Mutating a minibinder against a macro domain protein

The target was a macro domain-containing protein from the Cyanobacteriota/Melainabacteria group, possibly just one domain of it. The site was mostly helical, a patch of small and nonpolar residues bordered by lysines and loops.

Target sequence: MPQKQLYSTTLVLWLGDITQSTADAIINDASPNLTPVRGPNKTIFTAAGAPLVTECKKVIDHQGPLQPTQNCVTDAGLLKVKYIIHAVGPNWQGGNAGEEQLLGSTYTNALKTAADHAMSSVSITPLGIGDHARYPVEKSALVAVHAIEEFCRADERLKQIQFMISDSFVYSVFQKALTS

Starting 71-residue minibinder: SSRRGRRRRLERLLRRLRAADPEEAKRLAKEEAKRDGELAESFDALSGYDGTPEEDKRYYISMVIYLLRKL

Backbone model:
């Protein structure tokens, strides 16, 4: 099981289904309208069920769509975790529109939200790589590891961060990034 | 209001939903929503989703399970 100690936080890489997480929360790679999209996002909605759909609609009806780097917290419906942090990353536009900084902020803002909610552990799917945003997987993994390391250096409240990845190609990319 | 009565209605609905095809499931869910505000709210939220009839049935079931856990 690949892992890396980042100051007071353990970063763990896990080949598995994020809907089985028993962390304090999961961080979802969210669409701006908080609707299901193909991949881990849809898997989360399916497992959490209609309660998540209902709460997400309320959020969007109240405040409108989320912008890149923003996140919101919902109850987790039928999932074992108590909360879902829905994090919206940048749309990939070739790499010259500040996407690297935006994706980094997407990670650090979501982790700060978790810590501010007194969470000690979170499980994360890779952010920004879903069909709604399409950040290149290899580049995203490097951004993710760097951003998480920077967060953990400055903020020691999270004790464990679990990347839970079900796609074996994406897993292998993140495994290489973690061990570089 | 009778929590015990609501529980029995939701348990019956769950059994019926599991046995029904997607069109019958939609009818059953809509009928129970007439007397259950949380189901009505959830059904309204689902009307905005581009789900298949089979996915909608799964969501009806998930909402009933969720409500039963809260009782």
């Amino acid at each position: 099981m690949p892992q890396k100690q980042l100051y007071s936080t353990t970063l763990v890489l896990w080949l598995g289904d994020i809907t089985q997480s028993t962390a304090d929360a999961i961080i979802n790679d969210a669409s701006p309208n908080l609707t299901p999209v193909r991949g881990p996002n849809k898997t989360i909605f399916t497992a959490a069920g209609a309660p998540l759909v209902t709460e997400c609609k309320k959020v969007i009806d109240h405040q409108g769509p989320l912008q890149p780097t923003q996140n919101c917290v919902t109850d987790a419906g039928l999932l074992k975790v108590k909360y879902i942090i829905h994090a919206v990353g940048p749309n990939w536009q070739g790499g010259n529109a500040g996407e690297e900084q935006l994706l980094g902020s997407t990670y650090t803002n979501a982790l700060k939200t978790a810590a501010d909610h007194a969470m000690s552990s979170v499980s994360i799917t890779p952010l920004g790589i879903g069909d709604h945003a399409r950040y290149p997987v290899e580049k995203s993994a490097l951004v993710a590891v760097h951003a998480i390391e920077e967060f953990c250096r400055a903020d020691e409240r999270l004790k464990q961060i679990q990347f839970m990845i079900s796609d074996s190609f994406v897993y292998s990319v993140f495994q290489k990034a973690l061990t570089s | 209001s009778s929590r015990r009565g609501r529980r029995r209605r939701l348990e019956r609905l769950l059994r019926r939903l599991r046995a029904a095809d997607p069109e019958e499931a939609k009818r059953l869910a809509k009928e129970e929503a007439k007397r259950d505000g949380e189901l009505a709210e959830s059904f309204d939220a689902l009307s905005g989703y581009d789900g298949t009839p089979e996915e909608d049935k799964r969501y009806y079931i998930s909402m009933v399970i969720y409500l039963l856990r809260k009782l």

The binder met the site mainly through its third and fourth helices. Each round mutated the best design so far, called the template. All structures and changes in binding came from computation, not from measurement.

1. Together, the helix 4 mutations R58E and Y59W were predicted to be deleterious. Tryptophan lay against the target's G49, A50 and V53 as tyrosine had, while E58 gave up the arginine's glancing contact with target T46. Elsewhere, binder L46 reached target A50, but binder E41 left target T54 and binder E55 lost its salt bridge to target K42. Either mutation could have been responsible, and neither was kept.

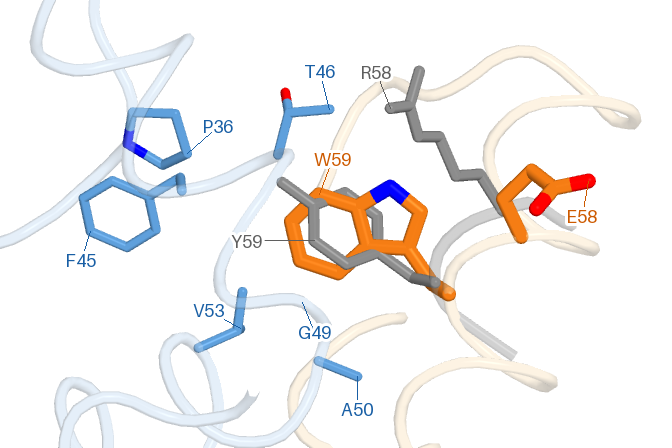
Y59W and R58E near target F45, T46, G49, A50 and V53, with old side chains in gray, new ones in orange and target residues in blue. Throughout, dashed lines are the polar contacts of just the one model drawn; a bond that most other predictions lack is treated as absent in the text.

2. E55R was expected to reduce affinity sharply. The helix 4 glutamate had formed a salt bridge with target K42, and the variant could not be placed reliably on the target. Facing a lysine with another positive charge probably turned attraction into repulsion, so E55 stayed.

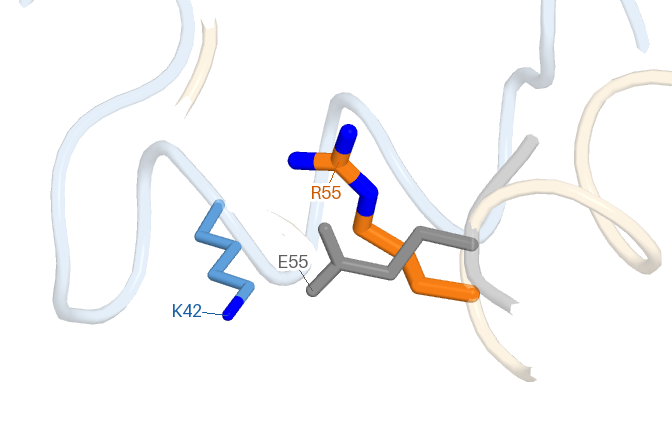
E55R beside target K42.

3. S62N, also in helix 4, was predicted to be strongly deleterious. Serine had nestled against target G49 and hydrogen bonded to the backbone of target A50, whereas asparagine left the binding arrangement uncertain. So close to the target's main chain, there was probably no room for a longer side chain. The template kept its serine.

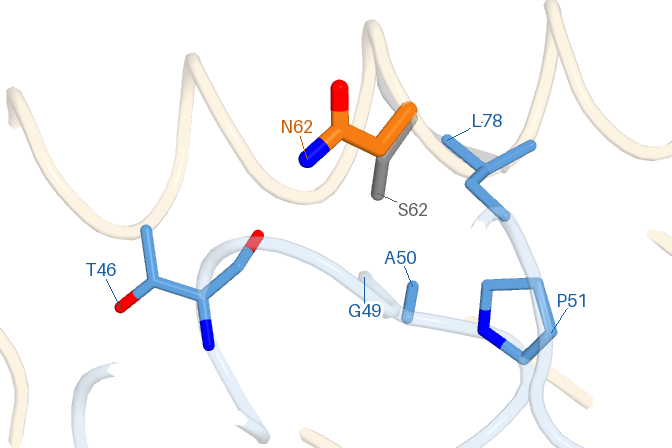
S62N laid onto the template's pose, near target G49, A50, P51 and L78.

4. G37P was expected to enhance affinity, and it joined the template. Neither residue at this helix 3 position made a lasting contact with the target, so contacts did not explain the gain. Replacing flexible glycine with rigid proline may have steadied the backbone leading into the binding face.

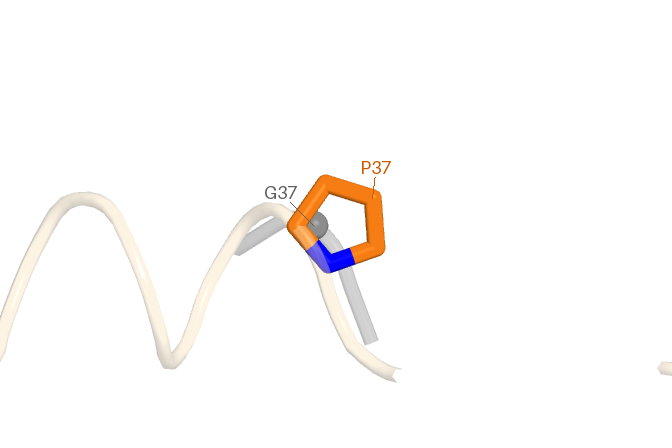
G37P, with no target residue close enough to draw.

5. A large drop in affinity was expected from S42A combined with R58G. In helix 3, the serine's hydrogen bond to target T54 dwindled to a faint touch, while glycine removed the side chain that had rested on target T46. Binder E41 also stopped packing against target T54 and K58, and binder E55 lost its bridge to target K42. This round alone could not divide the blame, and the pair was discarded.

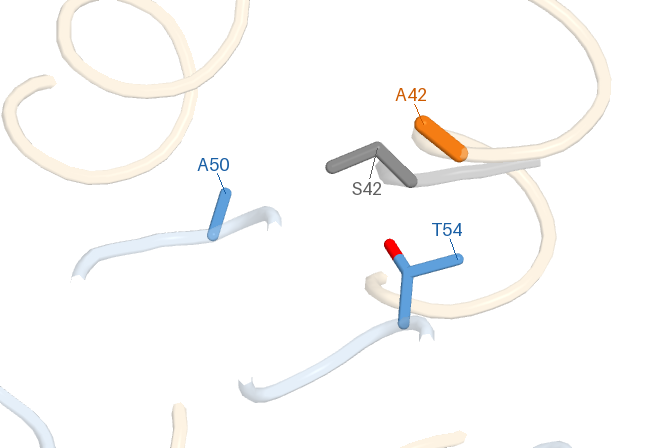
S42A near target A50 and T54.

6. On its own, S42A was predicted to be deleterious. Alanine lacks the hydroxyl that had bonded to target T54, and it only grazed that residue. The missing bond likely explained the loss, and the milder outcome than in round 5 suggested that R58G had added to the damage there. Serine remained.

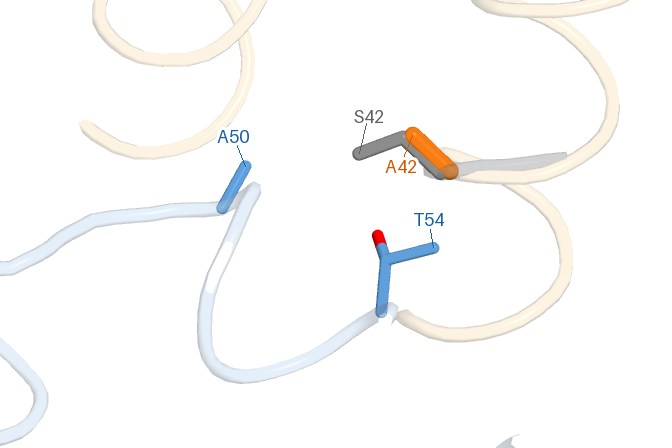
S42A alongside target T54 and A50.

7. Pairing K30R with S42A was predicted to be neutral. The hydrogen bond to target T54 disappeared again, and position 30, in binder helix 2, had no stable contact as lysine or arginine. Comparison with round 6 suggested that K30R offset the loss, though the contacts did not show how. The template was unchanged.

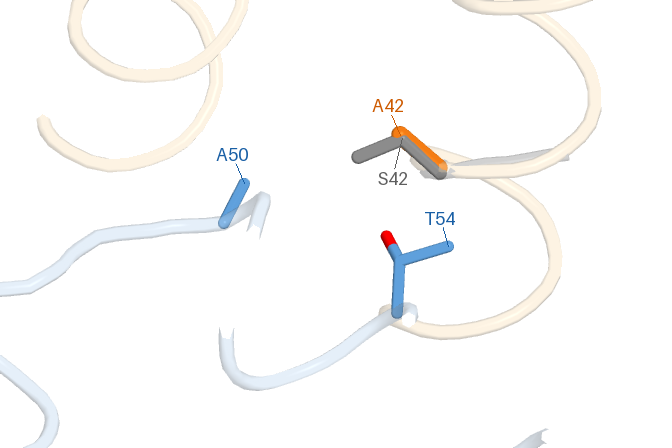
The S42A mutation, with target A50 and T54.

8. D21S and A29F together were predicted to be strongly beneficial, and both entered the template. Neither position 21, in a loop, nor position 29, in helix 2, engaged the target steadily before or after. In helix 3, however, binder D44 gained a salt bridge to target K57, and binder A45 settled against target V53. The mutations may have adjusted how the fold presented that helix, but their separate contributions were unknown.

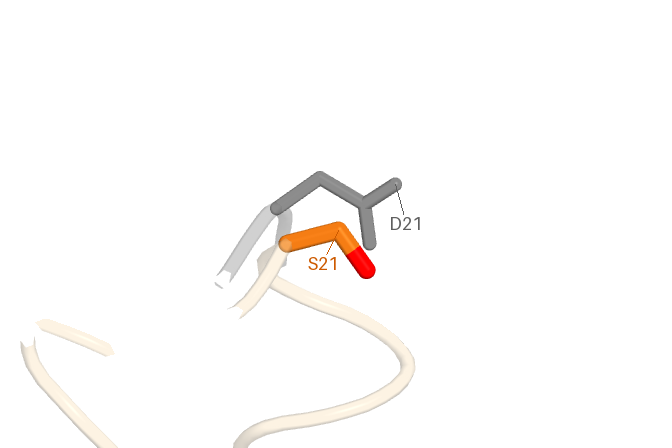
D21S, with no target residue near enough to show.

9. A45E was expected to reduce affinity greatly and was dropped. Alanine had fitted against target V53, T54 and K57. Glutamate lost V53 and brought a negative charge close to the target's D61. Binder L46 and I65 gained packing, but binder S42, D44 and R58 lost their respective interactions with target T54, K57 and T46. Crowding and charge repulsion were both plausible causes.

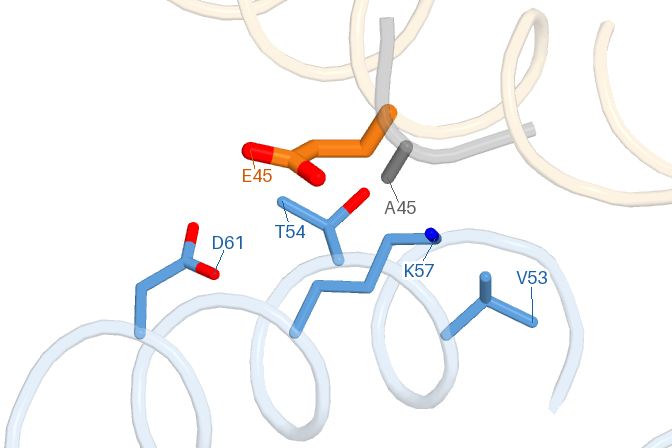
A45E among target V53, T54, K57 and D61.

10. The prediction for D44L with A45M was strongly deleterious. Leucine gave up the aspartate's salt bridge to target K57 and found no steady partner. Methionine still lay against target T54 and K57 but no longer V53, although binder L46 picked up target A50. The lost charge, the added bulk or both could have mattered, and neither mutation was retained.

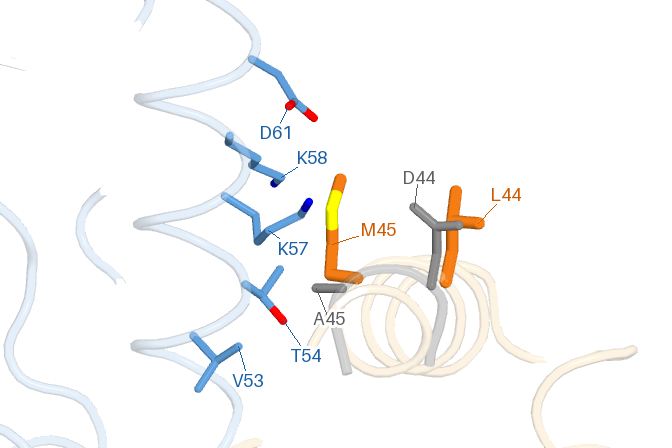
A45M and D44L near target V53, T54, K57, K58 and D61.

11. Y66D, in helix 4, was predicted to be highly deleterious. Tyrosine had spanned the target's P51, G77 and L78, while aspartate reached only P51. A short, charged side chain was probably a poor substitute for a broad ring on this largely nonpolar surface. Tyrosine stayed.

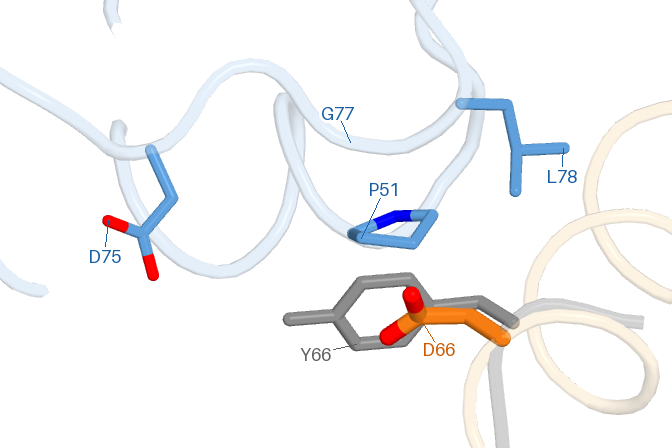
Y66D near target P51, D75, G77 and L78.

12. Combining E41D and Y66I was expected to reduce affinity severely. In the template, E41 of helix 3 lay along target T54 and K58 and formed a salt bridge with the latter, while Y66 covered target P51, G77 and L78. The variant had no dependable placement and was set aside. Aspartate keeps the charge and isoleucine the hydrophobicity, so lost reach or altered shape at either position may have been the problem.

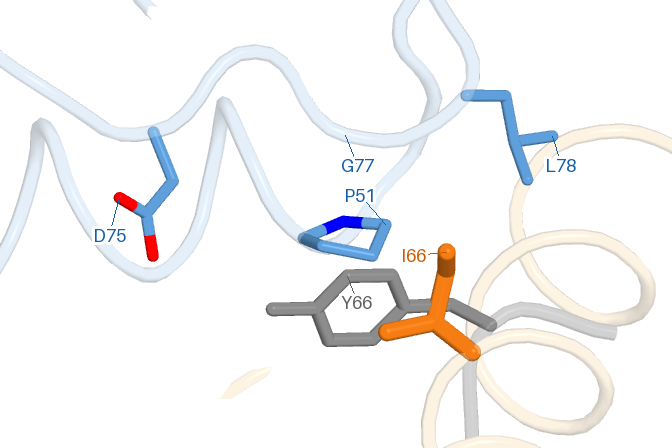
Y66I near target P51, D75, G77 and L78.

13. D44G with A45T was predicted to be deleterious and was not adopted. Glycine removed the bridge to target K57, and threonine touched target V53 and K57 but lost T54. Binder S42 also lost its hydrogen bond and binder L46 left target V53, though binder I65 gained target L78. Glycine and branched threonine are both poor helix formers, so either may also have unsettled helix 3.

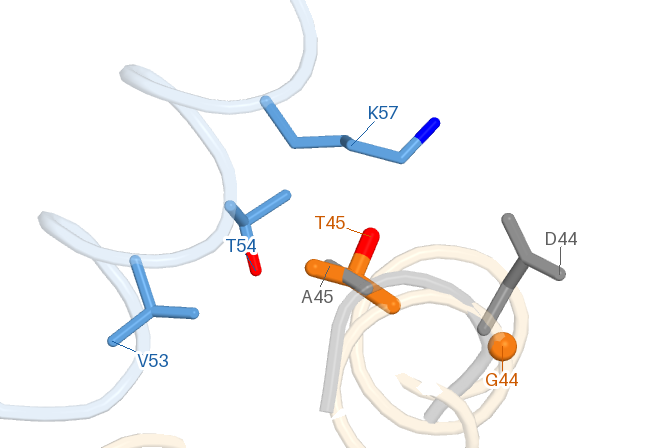
A45T and D44G beside target V53, T54 and K57.

14. R58G alone was predicted to be neutral, leaving the template as it was. Glycine lost the arginine's packing against target T46, which was apparently dispensable here. Its seeming cost in round 5 may have depended on the accompanying S42A or on the earlier template.

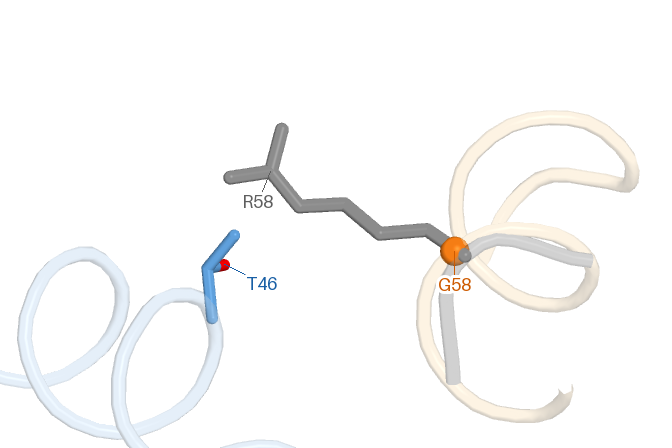
R58G beside target T46.

15. G5A was expected to leave affinity essentially unchanged and was not carried forward. This helix 1 position had no persistent target contact in either form, and alanine's greater preference for helices brought no evident benefit.

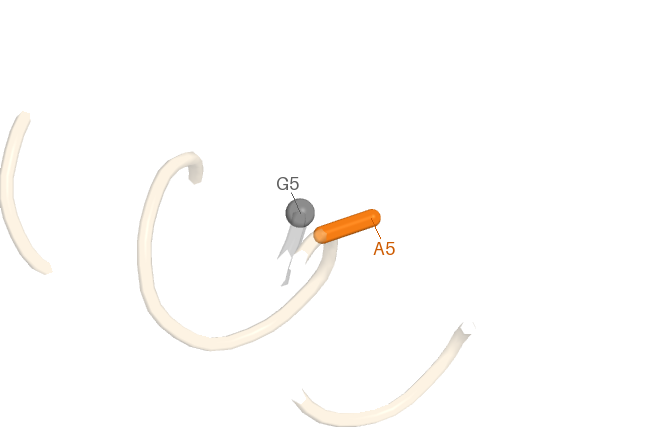
G5A, with no target residue within drawing range.

The best design was the template from round 8, carrying D21S, A29F and G37P. It had a confidently modelled interface and was predicted to bind far better than the start.

Final sequence: SSRRGRRRRLERLLRRLRAASPEEAKRLFKEEAKRDPELAESFDALSGYDGTPEEDKRYYISMVIYLLRKL

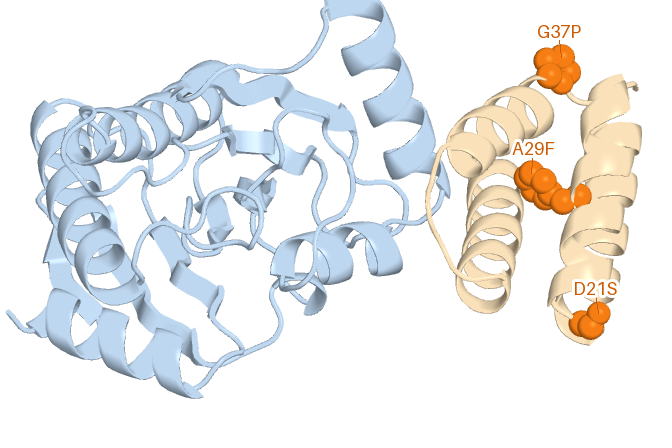
The whole final complex, with the target in pale blue, the binder in pale orange and side chains that differ from the start as orange spheres.

Against this target, the predictions favored small binder residues where the helices approached most closely: serine at 62 for the backbone of target A50, serine at 42 for target T54, and alanine at 45 against target V53, T54 and K57. They also favored a broad aromatic side chain, binder Y66, across target P51, G77 and L78. Binder Y59 covered target F45, T46, G49, A50 and V53, and binder L46, Y49, M63 and R69 added packing, though none of these was tested alone.

Around that center, the favored design met the target's lysines with acids, pairing binder E55 with target K42, E41 with K58 and D44 with K57. Only E55 was mutated by itself, so its case was the clearest. The predictions argued against a positive charge at binder position 55, larger residues at 45 or 62, an acid near target D61, and a short, charged residue at 66. They favored preserving the contact residues while changing positions away from the interface, perhaps because those helped to hold the binding helices in place.